An arginine stands out on one helix of the target, a DUF3489 domain-containing protein from Alphaproteobacteria, at a site rich in leucines and lysines. Our binder is a nanobody, numbered sequentially along its chain. Every structure and outcome here is computed, with no experiment behind it.

Target: MKKPISKAKRLSKKDQLLGMLRRKNGASIAEMMKATGWQEHTVRGFLSATIRKKLGLNLCSDEATGSKRRYHVA

Starting nanobody: QVQLVESGGGLVQAGDSLRVSCAGSGFDFFYYIMGWFRQAPGKEREFVASIFSFIYTDYADSVRGRFTISRDNAESMMYLQMNSLKPEDTAVYYCAARRVGRGSNSLRGNPDYWGQGTQVTVSS

Modelled complex:
Amino acid sequence: MKKPISKAKRLSKKDQLLGMLRRKNGASIAEMMKATGWQEHTVRGFLSATIRKKLGLNLCSDEATGSKRRYHVA
Amino acid sequence: QVQLVESGGGLVQAGDSLRVSCAGSGFDFFYYIMGWFRQAPGKEREFVASIFSFIYTDYADSVRGRFTISRDNAESMMYLQMNSLKPEDTAVYYCAARRVGRGSNSLRGNPDYWGQGTQVTVSS
């Protein structure tokens, strides 16, 4: 079985985002857009439809506003 | 139509390593906790290891430090690397899966799906 060149390149965009959300400091929308190449609405749709609804995970955010707000999964 | 098929079992000597594999079909691995159970003759099936995403792993105490679970969602494969094998690791190893977000998010309880098993035999 062929090993992947790097773990980041082998991970699907969904897997990469879930990993970012599980980090202690989470991630901002801009960071998630940069990591995936997704538009903002696609990232926000993923957070609401996939993370919160389909996976049933507890999506939280800090008190920062706008582009500085950081999201994480508790 | 979830299907799980194990492979890679065999006969090895104590101290050897072995890797068993589980091929999945009929579902998207992203939404599932995947893992391994094993059953030795005359004993109950017991939890071995589980993985959700690439970083949320869980291991039974008896295998922690010797076994490593991993997965490749692009190829719908899950693996168990078993190092420093002991005769007491002899068992049929079963691939198992449970959908996240439908109650308990732990594989230790009641997996939804099982494979047919692959025999691992460790001789002294």

## Candidate 1

Q: Should we expect Y31K with Y56R to boost binding?

A: No, expect a steep decline, with no reliable pose. In the starting design, CDR1's Tyr31 rests on target Thr50, Lys54 and Leu55, while CDR2's Tyr56 hydrogen-bonds to target Arg22. Both replacements bring positive charge toward positive neighbours, which may repel them.

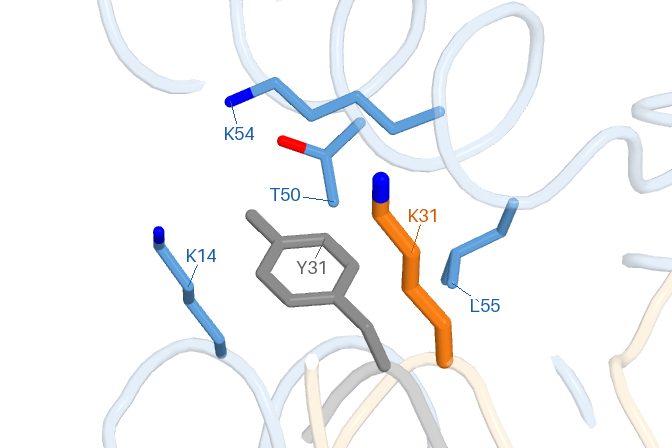
Y31K near target Thr50, Lys54 and Leu55, with the old side chain gray, the new orange and the target's residues blue. In every panel, a dashed line is a polar contact in that particular model; the text follows the consensus of the predictions, so the two can differ.

## Candidate 2

Q: Is the D28E, F30I, Y31S variant expected to keep, gain or lose binding?

A: It likely loses heavily, and cannot be placed confidently. Binder Asp28 starts out salt-bridged to target Lys14, and Phe30 nestles among target Lys14, Asp15, Leu18, Phe46, Thr50 and Leu55. Removing two CDR1 rings probably sacrifices packing, though we cannot apportion blame.

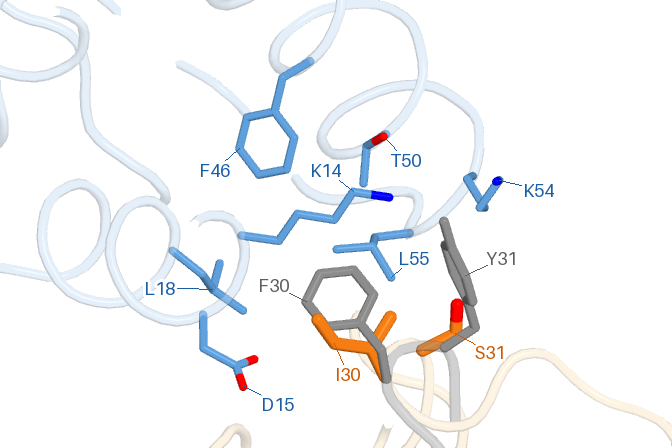
F30I and Y31S near target Leu18, Phe46 and Lys54.

## Candidate 3

Q: How is predicted binding affected by Y31M?

A: Very negatively, leaving no dependable pose. Methionine is hydrophobic but flexible, and perhaps cannot replace a flat ring against target Thr50, Lys54 and Leu55.

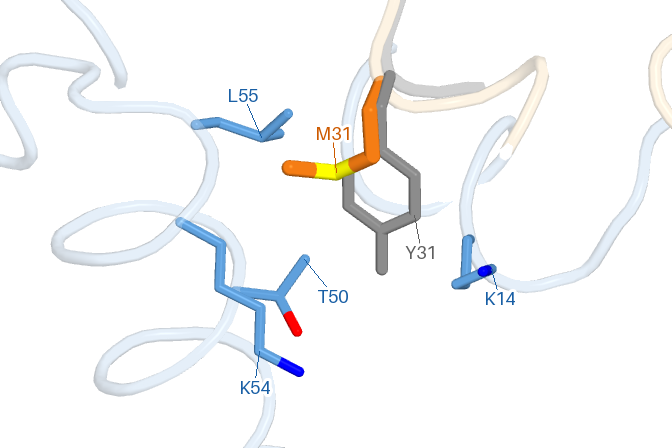
Y31M near target Thr50, Lys54 and Leu55.

## Candidate 4

Q: What is the call on Y31K alone: keep, cut or indifferent?

A: Cut; predicted binding worsens sharply, and the pose is uncertain. This mutation suffices without Y56R. Since neutral methionine also fares badly, losing the ring may matter more than approaching target Lys54 with a like charge.

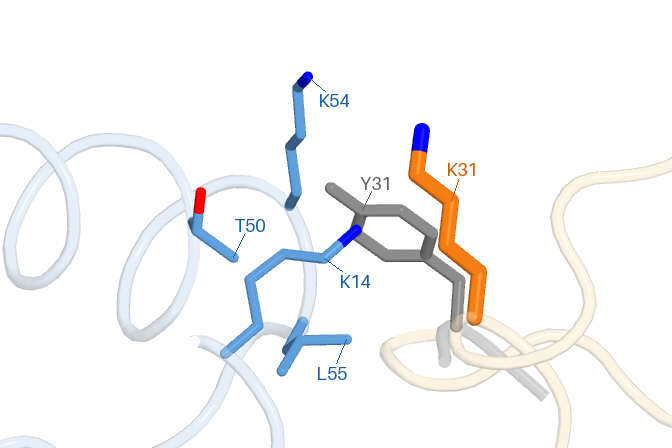
Y31K laid onto the earlier pose, near target Lys54 and Leu55.

## Candidate 5

Q: Should we expect I55Y, Y56F and V100A to boost binding?

A: Yes, a boost is likely, making this the best design so far. In CDR2, Ile55 only grazes target Arg22, whereas Tyr55 lies against it and Gly19. Phe56 gives up the hydrogen bond but packs against target Arg22 and Leu57. CDR3's smaller Ala100 still touches target Leu55, while binder Phe52 leaves target Leu18. Broader aromatic coverage may explain the gain, but no mutation is isolated. All three carry forward.

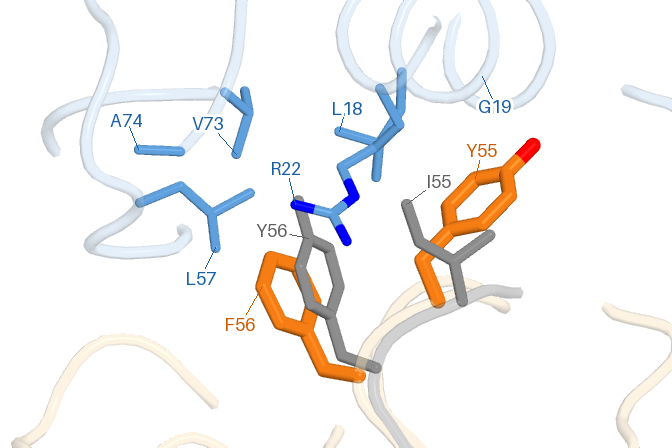
I55Y and Y56F near target Gly19, Arg22 and Leu57, with the old binder laid onto the new pose.

## Candidate 6

Q: Is the F30Y variant expected to keep, gain or lose binding?

A: It likely loses a great deal. The CDR1 ring still meets target Lys14 and Leu55 but leaves Asp15, Phe46 and Thr50. Binder Asp28 loses its salt bridge, although Tyr55 reaches target Leu18. The added hydroxyl apparently fits poorly in this snug, largely nonpolar spot.

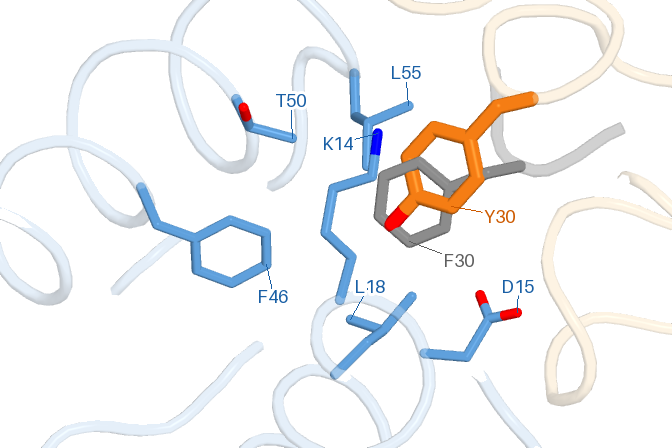
F30Y near target Lys14, Phe46, Thr50 and Leu55.

## Candidate 7

Q: How is predicted binding affected by F54W with Y55F?

A: It isn't, really, so neither carries forward. In CDR2, Trp54 retains target Leu11 and trades Asp15 for Gly19; Phe55 retains target Arg22 and trades Gly19 for Leu18. The rings seem merely to redistribute their packing.

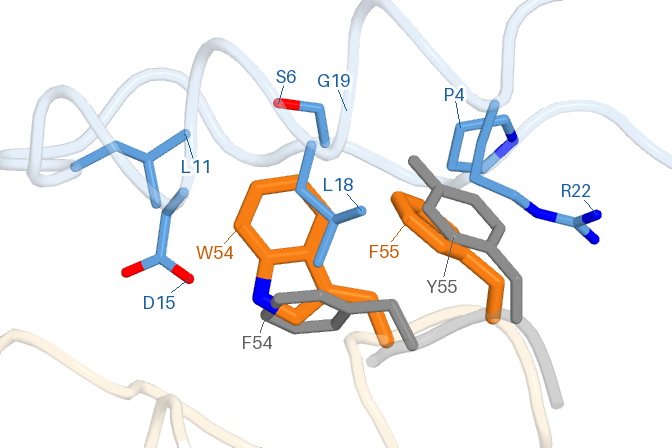
F54W and Y55F near target Leu11, Gly19 and Arg22.

## Candidate 8

Q: Keep, cut or indifferent on Y31S, F52L and F56S?

A: Cut; predicted binding drops steeply, and no convincing pose emerges. The rings removed cover target Lys54 (binder Tyr31), Leu55 and Leu57 (Phe52), and Arg22 and Leu57 (Phe56). Smaller side chains presumably leave too much of that surface bare.

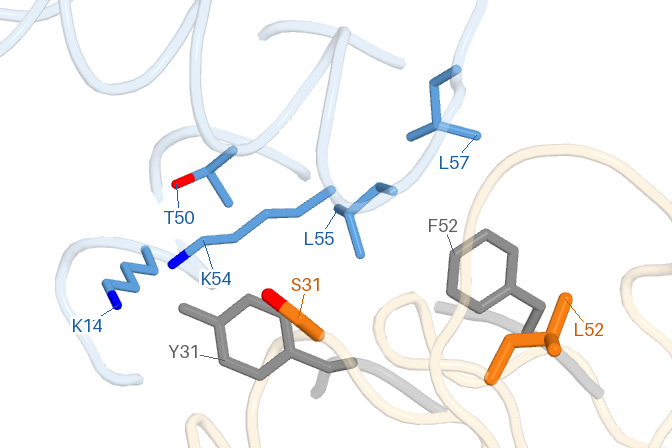
Y31S and F52L near target Lys54, Leu55 and Leu57.

## Candidate 9

Q: Should we expect Y31L, F52Y and S53T to boost binding?

A: No, expect a decline. Binder Leu31 adds target Leu55 to its Lys54 contact, and Thr53, like serine, touches target Leu18. CDR2's Tyr52 stays on target Leu57 but swaps packing on Leu55 for a hydrogen bond to its backbone, while binder Gly101 loses its own bond there. That exchange may be a poor one, but the mutations cannot be separated.

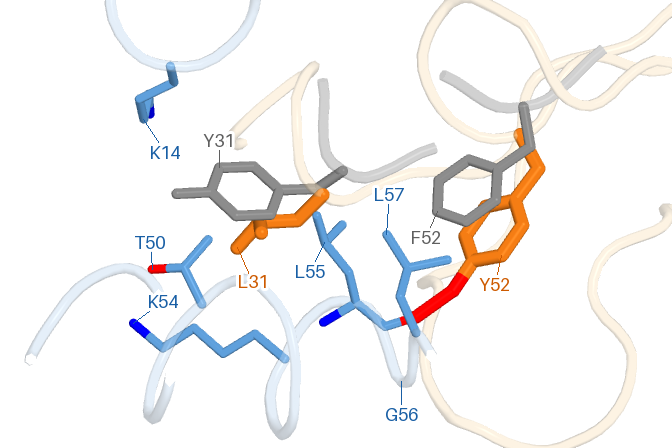
Y31L and F52Y near target Lys54, Leu55 and Leu57.

## Candidate 10

Q: Is the Y31V, A100F variant expected to keep, gain or lose binding?

A: It likely loses binding. Binder Val31 meets target Lys54 and Leu55, and Phe100 extends from target Leu55 to Leu57. The pose shifts: binder Asp28 and Arg99 engage target Lys54, but binder Phe30, Ser53 and Tyr55 leave target Leu55, Leu18 and Arg22, respectively. The new contacts apparently do not repay those losses.

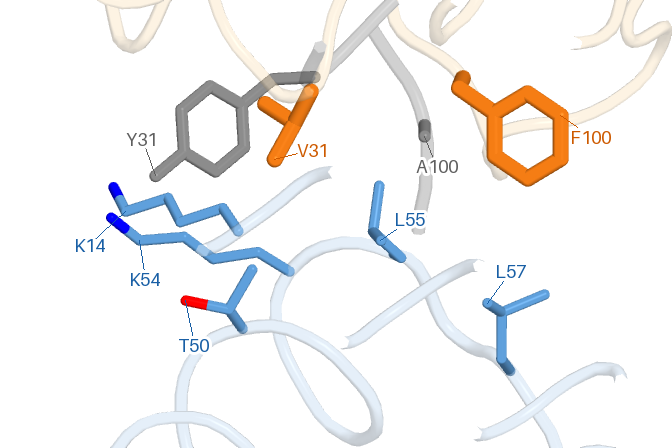
Y31V and A100F near target Lys54, Leu55 and Leu57.

## Candidate 11

Q: How is predicted binding affected by F52W?

A: Negatively. Tryptophan covers the same target Leu55 and Leu57, and binder Tyr31 gains target Lys14, so the contacts do not explain the decline.

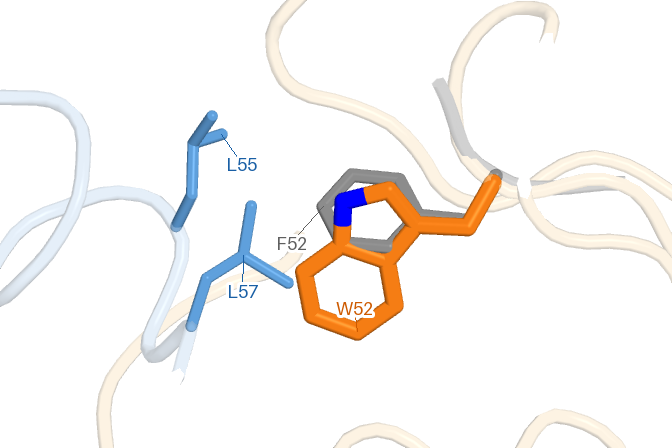
F52W beside target Leu55 and Leu57.

## Candidate 12

Q: What is the call on S53D with F54I?

A: Keep; predicted binding improves, and this becomes the best design so far. CDR2's Asp53 preserves serine's contact with target Leu18 and adds a salt bridge to Arg22. Ile54 covers target Leu11 and Asp15 as phenylalanine does, though binder Phe56 slips off target Leu57. The charge pairing is a plausible cause, but both mutations arrive together.

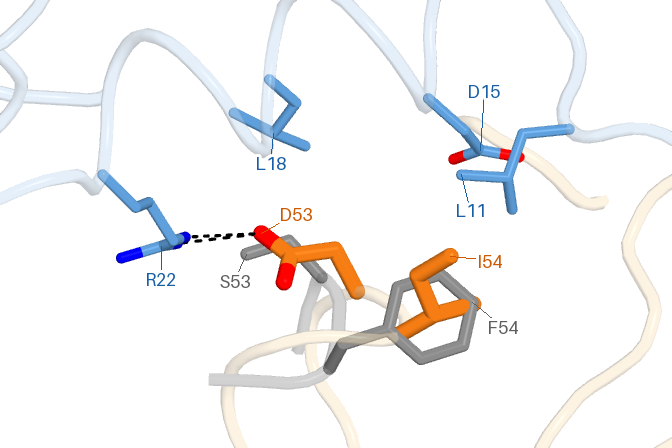
S53D and F54I near target Leu11, Asp15, Leu18 and Arg22.

## Candidate 13

Q: Should we expect F30A to boost binding?

A: No, expect a severe decline, without a trustworthy pose. A methyl group can hardly span target Lys14, Asp15, Thr50 and Leu55 as the ring does, which suggests binder Phe30 is an anchor.

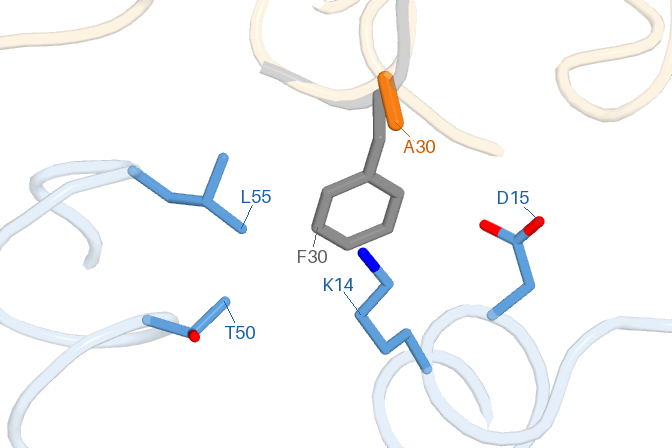
F30A laid onto the earlier pose, near target Lys14, Asp15, Thr50 and Leu55.

## Candidate 14

Q: Is the R98K variant expected to keep, gain or lose binding?

A: It likely gains, becoming the best design so far. Neither side chain at this CDR3 position touches the target consistently, but binder Asn105 now hydrogen-bonds to the backbone of target Leu55. The effect may be indirect, through the loop's shape.

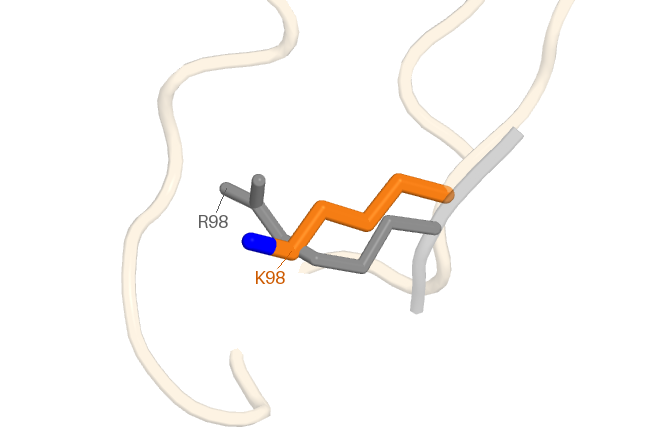
R98K, with no target residue close enough to draw.

## Candidate 15

Q: How is predicted binding affected by F30Y with F52L?

A: Very negatively, and the pose becomes unreliable. Binder Phe30 fits among target Lys14, Asp15, Leu18, Thr50 and Leu55, while Phe52 touches target Leu57. F30Y is costly alone in candidate 6, so leucine's share is unclear.

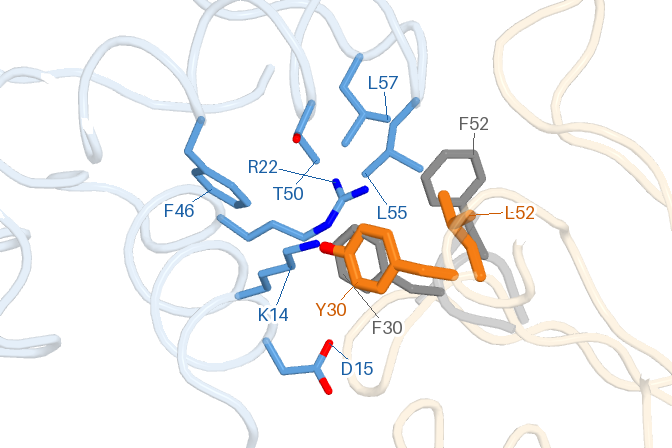
F30Y and F52L near target Lys14, Thr50, Leu55 and Leu57.

## Candidate 16

Q: Keep, cut or indifferent on D53A?

A: Cut; predicted binding worsens greatly. Binder Ala53 still touches target Leu18 but loses both the packing and the salt bridge with Arg22. This single mutation supports the inference that the charge pair matters.

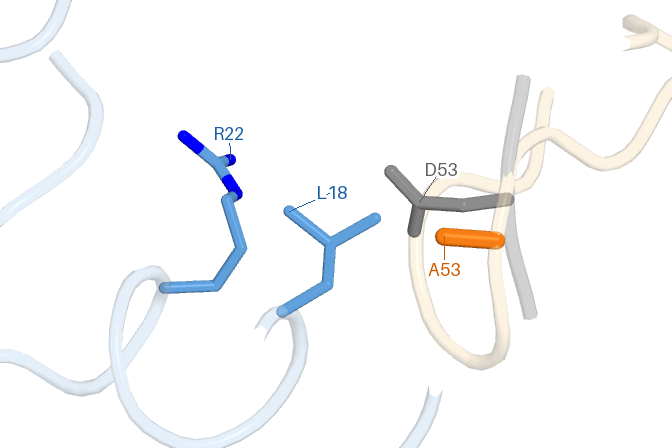
D53A beside target Leu18 and Arg22.

## Candidate 17

Q: Should we expect F30Y with N105R to boost binding?

A: No, expect a decline. Binder Tyr30 loses target Asp15, Leu18 and Thr50. CDR3's Arg105 trades the backbone bond to target Leu55 for one to Ala74 and touches Leu57, but brings positive charge near target Arg22. Binder Tyr31 gains target Thr50 and Leu55, and Tyr55 gains target Arg22, apparently without compensating fully.

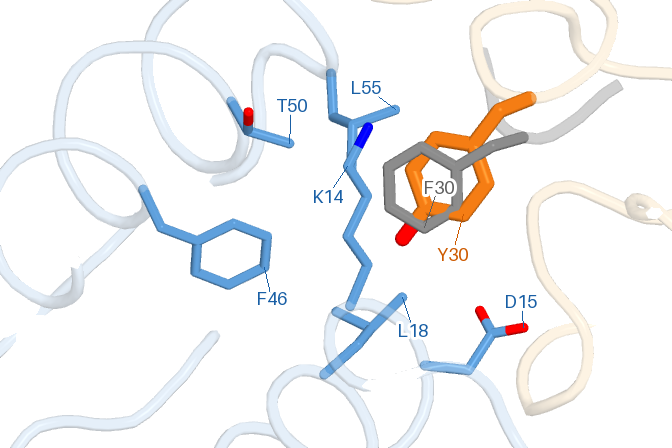
F30Y near target Asp15, Leu18 and Thr50.

## What the target wants

Candidate 14 is the best overall, carrying S53D, F54I, I55Y, Y56F, R98K and V100A. Its interface is confidently modelled, and its predicted binding is far better than the starting design's.

Final nanobody: QVQLVESGGGLVQAGDSLRVSCAGSGFDFFYYIMGWFRQAPGKEREFVASIFDIYFTDYADSVRGRFTISRDNAESMMYLQMNSLKPEDTAVYYCAAKRAGRGSNSLRGNPDYWGQGTQVTVSS

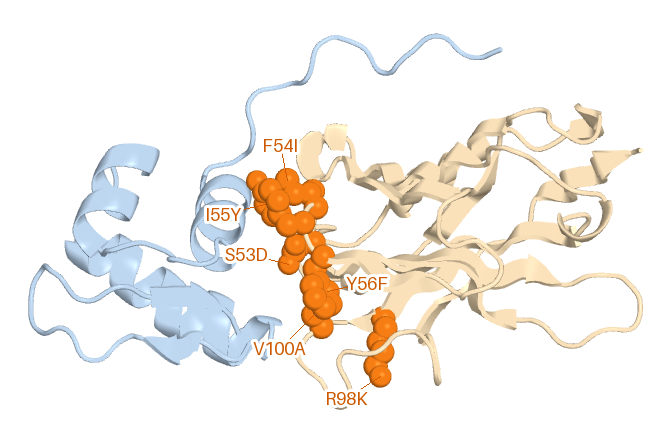
The final complex, with the target pale blue, the binder pale orange and the mutated side chains as orange spheres.

The predictions favor two features most clearly: binder Phe30 among target Lys14, Asp15, Leu18, Thr50 and Leu55, and binder Asp53 paired with target Arg22. Around these, they favor Tyr31 against target Lys54, Phe52 against target Leu57, and rings at binder positions 55 and 56 along the helix bearing Arg22. Binder position 54 accepts varied hydrophobic side chains over target Leu11.

In CDR3, they favor Lys98, with small Ala100 and hydrogen-bonding Asn105 beside target Leu55. The framework adds polar contacts, Asn73 to target Asp15 and Glu75 to target Lys9, though neither is tested by mutation.

The predictions disfavor shrinking Phe30 or giving it a hydroxyl, replacing Tyr31 with the non-aromatic residues tried, enlarging Phe52, and removing Asp53's acidic group. Extra positive charge near target Arg22 or Lys54 also looks unpromising, though its effect is never separated from other changes.